# Designing a minibinder for a Nocardioidaceae protein

The target is an A9CJY8-like N-terminal domain-containing protein from Nocardioidaceae.

Target sequence: MSIEKYPETLAVVRLGPGAEVPGWAESSSVFAILATATETTLVCAARSVPTKSRHERPFTAYRVERGTPVPEGARVLSAFDRDWVLVPGADVERAEEEWRRSGQSVEPAVPTTPGEKQK

Starting binder: SDVQVALRALERSGIVPPLRPGDPIMFFRDPEGRRFLSVSSPAYERVELEPAPDGRILVPRLTRRQ

All structures and binding outcomes here are predictions from modelled interfaces, not measurements.

## Binder strand 1 and the surface around target Phe80

Q: Round 1 makes I25Y+V59R. Binder Ile25 lies against target Ala35, their backbones hydrogen-bonded, while binder Val59 has no lasting target contact. What happens?

A: Predicted affinity rises sharply, and this becomes the working design. Tyr25 keeps the old contacts and adds target Ile33, while Arg59 reaches target Phe80. Both longer side chains probably cover more nonpolar surface, though their contributions cannot be separated.

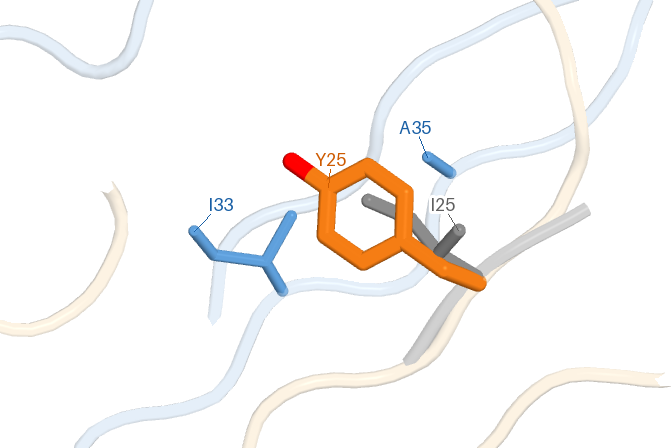
I25Y beside target Ile33 and Ala35, with the old side chain gray, the new one orange and target residues blue. Only one of the repeated predictions is pictured each time, with dashes for its possible hydrogen bonds; the discussion ignores those that don't recur across predictions.

Q: Binder Glu48, in strand 3, rests on target Phe80. What does E48F do in round 2?

A: Computed binding goes down, so Glu48 stays. Phe48 touches target Ala79 as well as Phe80, and the contacts alone do not explain the loss.

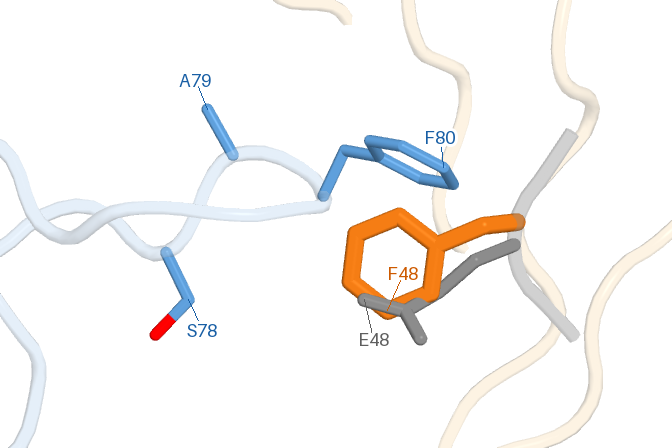
E48F near target Ser78, Ala79 and Phe80.

Q: Round 3 tries P24R+R29L. Binder loop residue Pro24 grazes target Ala35 and Thr36. Binder Arg29, in strand 1, hydrogen-bonds to the backbone of target Glu26 and Ser28, and both packs and pairs backbones with target Phe31. What follows?

A: Predicted affinity falls steeply, and both edits are dropped. The binder cannot be placed reliably, so its new contacts are unknown. Leucine's inability to form side-chain hydrogen bonds may matter, as may the loss of proline's rigidity.

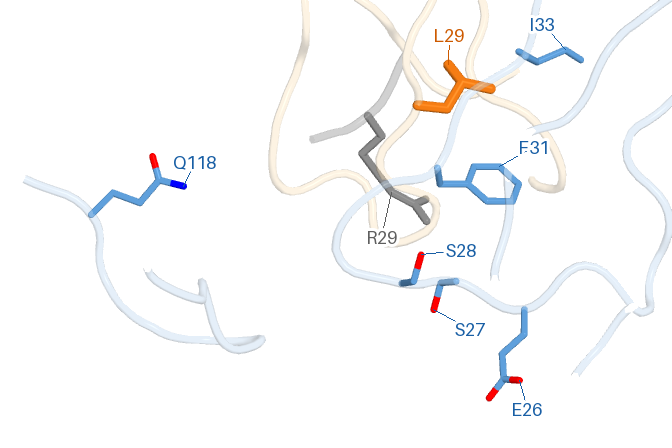
R29L near target Glu26, Ser28 and Phe31.

Q: Round 4 makes R29N+P31L, replacing that same arginine and binder Pro31, which nestles among target Tyr6, Ser29, Val30 and Trp84. How does it fare?

A: Computed binding goes down, and the working design stands. Asn29 keeps target Phe31 but bonds to the backbone of Val30 instead of Glu26 and Ser28. Binder Leu31 touches target Tyr6, Phe31 and Trp84. Asparagine may be too short, or the binder loop may need proline's shape.

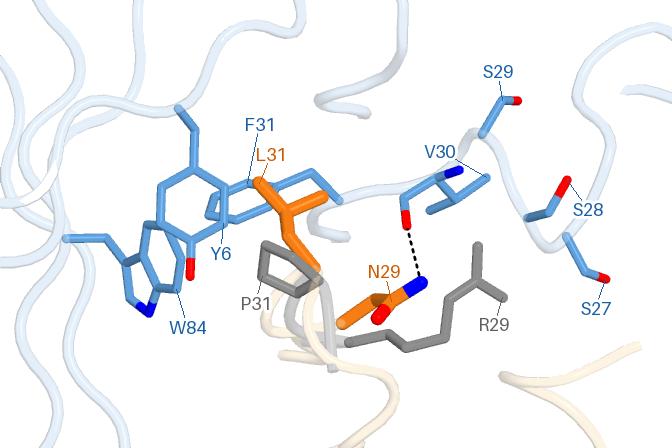
R29N+P31L among target Tyr6, Val30, Phe31 and Trp84.

Q: Binder Glu32 forms a salt bridge with target Arg63. Binder Arg61 touches target Phe80 and bonds to its backbone, close to the like-charged target Arg66. What comes of E32Q+R61S in round 5?

A: Predicted affinity holds about level, and neither edit is kept. Gln32 trades the bridge for contact with target Thr112. Ser61 still touches target Phe80, whose backbone now bonds to binder Glu48. Losses and gains may cancel.

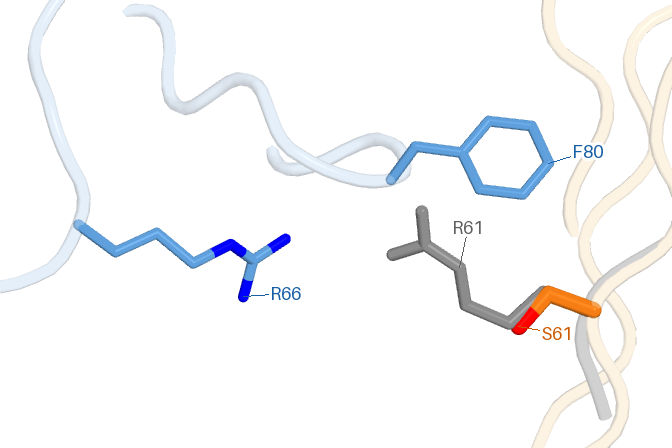
R61S beside target Arg66 and Phe80.

Q: Binder Leu49, in strand 3, only brushes target Phe80. What does L49F do in round 6?

A: Computed binding hardly moves, and Leu49 stays. The ring's contact is equally faint, so it probably buries little extra target surface.

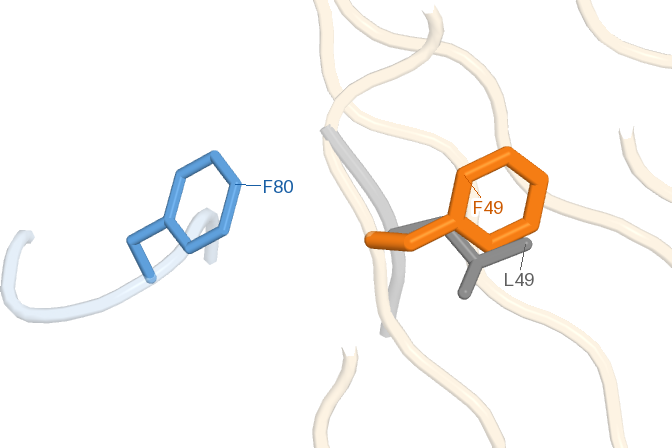
L49F near target Phe80.

## The binder's N-terminus and strand 4

Q: Round 7 makes S1N at the binder's tip, where Ser1 skims target helix residue Glu26. What is the effect?

A: Predicted affinity is essentially unchanged, so Ser1 remains. Asn1 settles against target Glu26, but contact from a presumably mobile chain end may be worth little.

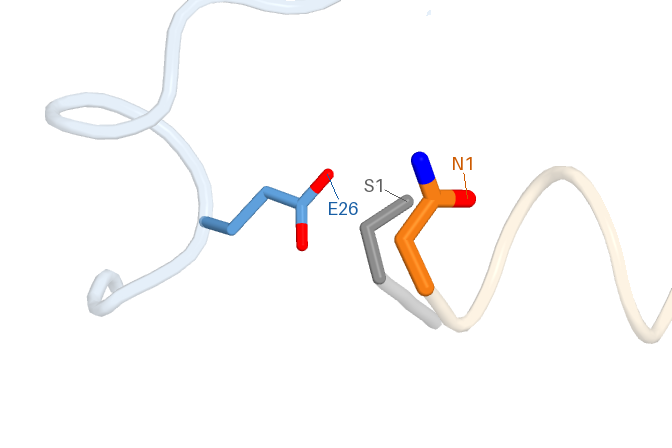
S1N beside target Glu26.

Q: Round 8 tries S1Y+R61M, changing the binder's serine near target Glu26 and its arginine on target Phe80. Which way does it go?

A: Computed binding goes far down, and the pair is discarded. Tyr1 scarcely meets target Glu26, while Met61 has no stable target contact. Losing the hold on Phe80, which even Ser61 keeps, is a plausible cause, though Tyr1 may contribute.

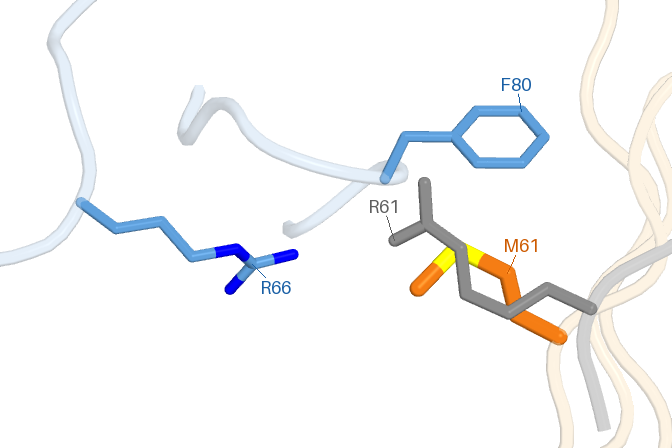
R61M near target Arg66 and Phe80.

Q: Round 9 makes S1I alone, at the same light contact with target Glu26. What results?

A: Predicted affinity falls, and Ser1 stays. Like asparagine, Ile1 lies against target Glu26, so the difference may be that a nonpolar side chain suits this charged neighbor less well.

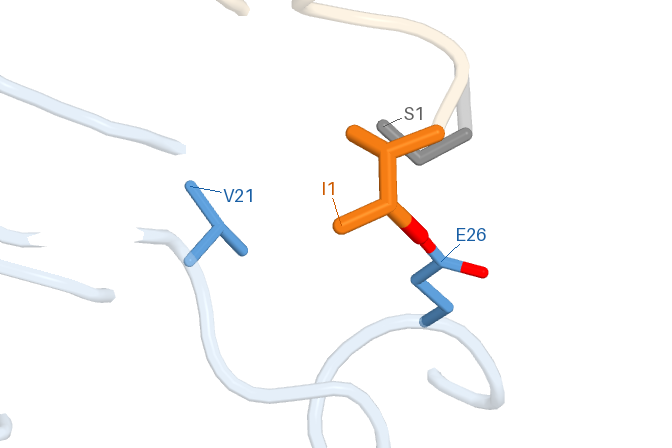
S1I near target Val21 and Glu26.

## Binder strand 1 and its surroundings

Q: Round 10 is R29H+E50G. Binder Arg29 holds target Glu26, Ser28 and Phe31, while binder Glu50 leans on target Phe80. What happens?

A: Computed binding goes down, and neither edit carries forward. His29 retains target Phe31 but loses the bonds to Glu26 and Ser28, and Gly50 hardly reaches target Phe80. The missing bonds could be responsible, as could glycine loosening strand 3.

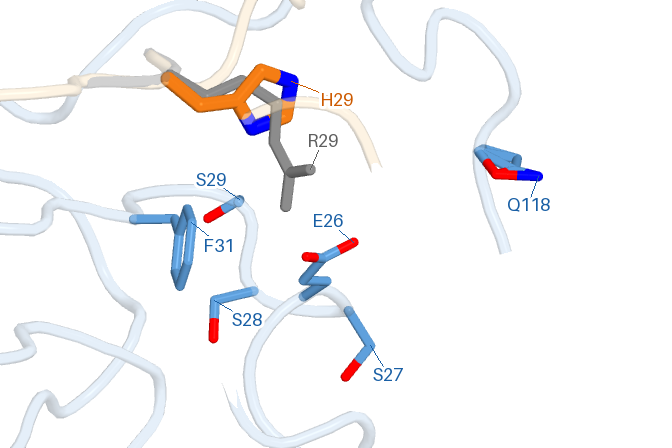
R29H near target Glu26, Ser28 and Phe31.

Q: Binder Phe28 sits among target Val30, Ala32, Leu77, Ala79 and Trp84. How does F28Y fare in round 11?

A: Predicted affinity falls, and the edit is dropped. Tyr28 hydrogen-bonds to target Trp84 but packs only against that residue and Ala79. Its hydroxyl probably fits this nonpolar patch poorly and shifts the ring.

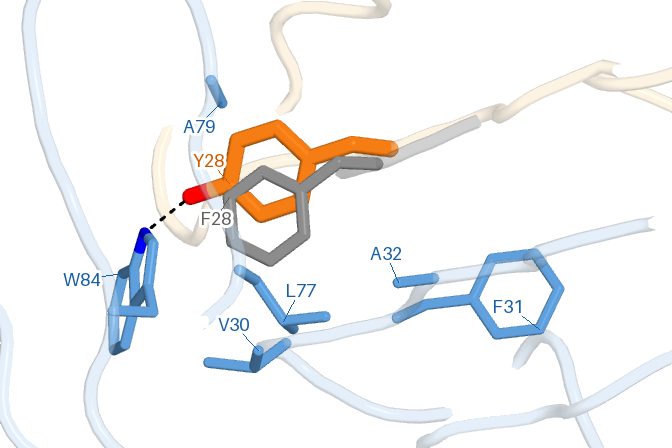
F28Y among target Val30, Ala32, Leu77, Ala79 and Trp84.

Q: Round 12 tries F28L against the same nonpolar patch. What does leucine do?

A: Computed binding goes up, and F28L joins the working design. Leu28 touches target Ala32, Leu77 and Trp84, giving up Val30 and Ala79. A smaller hydrophobic side chain may fit more comfortably despite touching less.

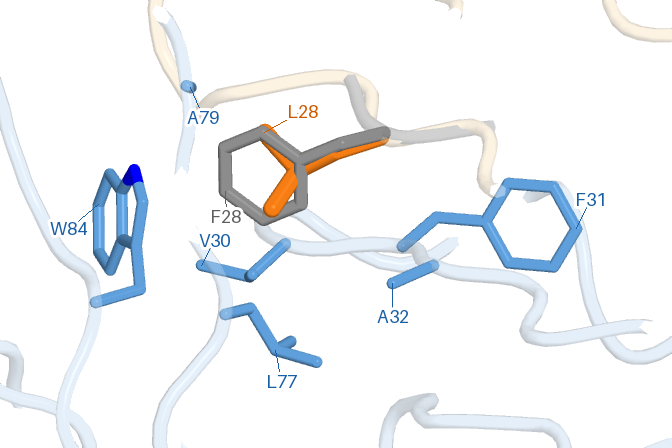
F28L among target Ala32, Leu77 and Trp84.

## The rim near target Phe80 and the paired strands

Q: Binder Pro60, in strand 4, makes only glancing contact with target Phe80. What follows P60Q in round 13?

A: Predicted affinity rises, and the working design takes the edit. Gln60 touches target Phe80 just as lightly, so direct contact does not explain the gain. Removing proline may relax the strand, and binder Asp2 also no longer sits near the like-charged target Glu26.

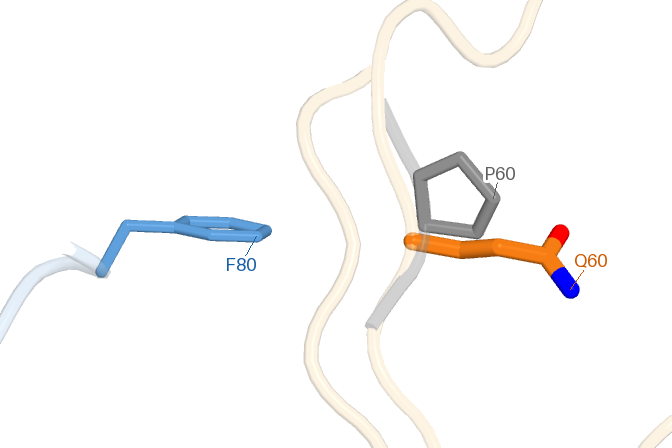
P60Q near target Phe80.

Q: Round 14 makes F27Y+E50L. Binder Phe27 covers target Phe31 and Ile33, pairing backbones with the latter, and binder Glu50 now only grazes target Phe80. What is the result?

A: Computed binding stays about the same, and the pair is set aside. Tyr27 preserves the old contacts, and Leu50 rests on target Phe80. Both seem tolerated, unless opposing effects cancel.

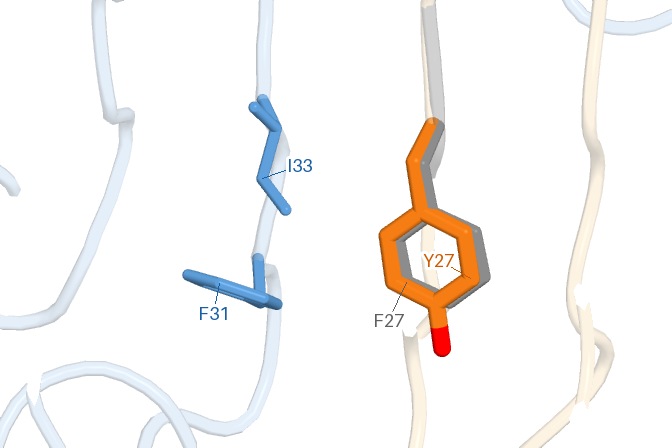
F27Y beside target Phe31 and Ile33.

Q: Round 15 tries L49Y, where binder Leu49 brushes target Phe80. How does tyrosine fare?

A: Predicted affinity falls, so Leu49 remains. Tyr49 stays at the fringe, and binder Met26 gains contact with target Leu34, neither of which explains the loss. Since phenylalanine is tolerated here, the hydroxyl may be the difficulty.

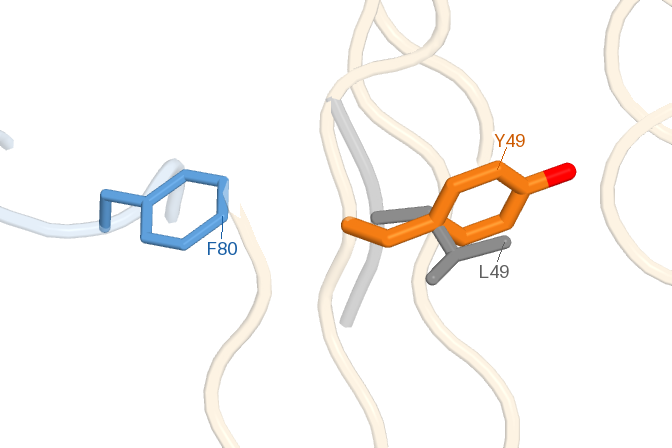
L49Y near target Phe80.

Q: Round 16 makes R29P, where binder Arg29 bonds to the backbone of target Glu26, Ser28 and Phe31. What happens?

A: Computed binding goes down sharply, and Arg29 stays. Pro29 still touches target Phe31 and its backbone bonds to target Trp84, but the original hydrogen bonds vanish and neighboring binder residues lose some packing. Proline lacks both a backbone NH and arginine's reach, which likely disrupts the strand pairing.

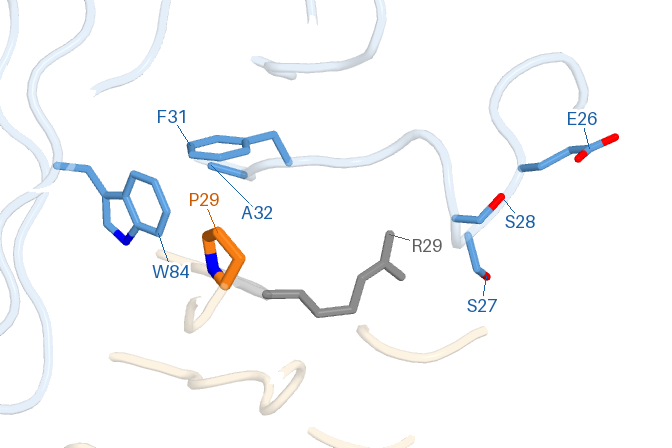
R29P near target Glu26, Ser28, Phe31 and Trp84.

## The whole interface

The best design carries I25Y+F28L+V59R+P60Q. Its interface is modelled with confidence, and its predicted affinity is far above that of the start.

Final binder: SDVQVALRALERSGIVPPLRPGDPYMFLRDPEGRRFLSVSSPAYERVELEPAPDGRILRQRLTRRQ

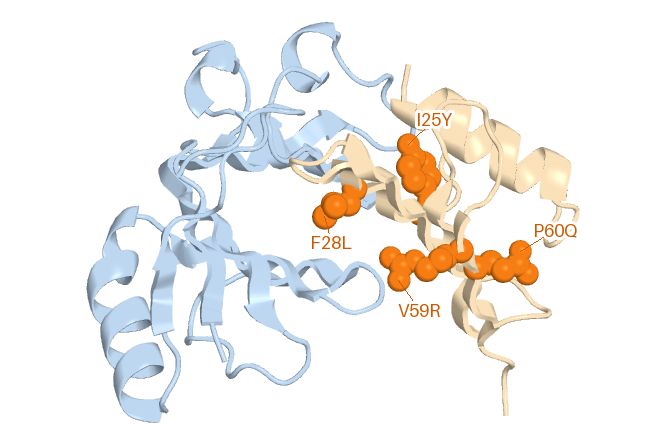
The final complex, with the target pale blue, the binder pale orange and side chains that differ from the start as orange spheres.

The predictions favor a binder strand whose Tyr25, Phe27 and Arg29 pair with the backbone of target Ala35, Ile33 and Phe31. Aromatic side chains suit binder positions 25 and 27, leucine suits 28, and arginine at 29 reaches the backbone of target Glu26 and Ser28. Every variant replacing that arginine fares worse, although only proline is tried alone.

Nearby, binder Pro31 fits against target Tyr6 and Trp84, and binder Asp30 and Glu32 form salt bridges with target Arg63. Binder Phe36, Glu48, Arg59 and Arg61 surround target Phe80, with Arg59 also bridging to target Asp81.

On the binder, the predictions favor glutamine over proline at 60 and argue against proline at 29, tyrosine at 28 or 49, phenylalanine at 48, isoleucine at 1 and the pair S1Y+R61M.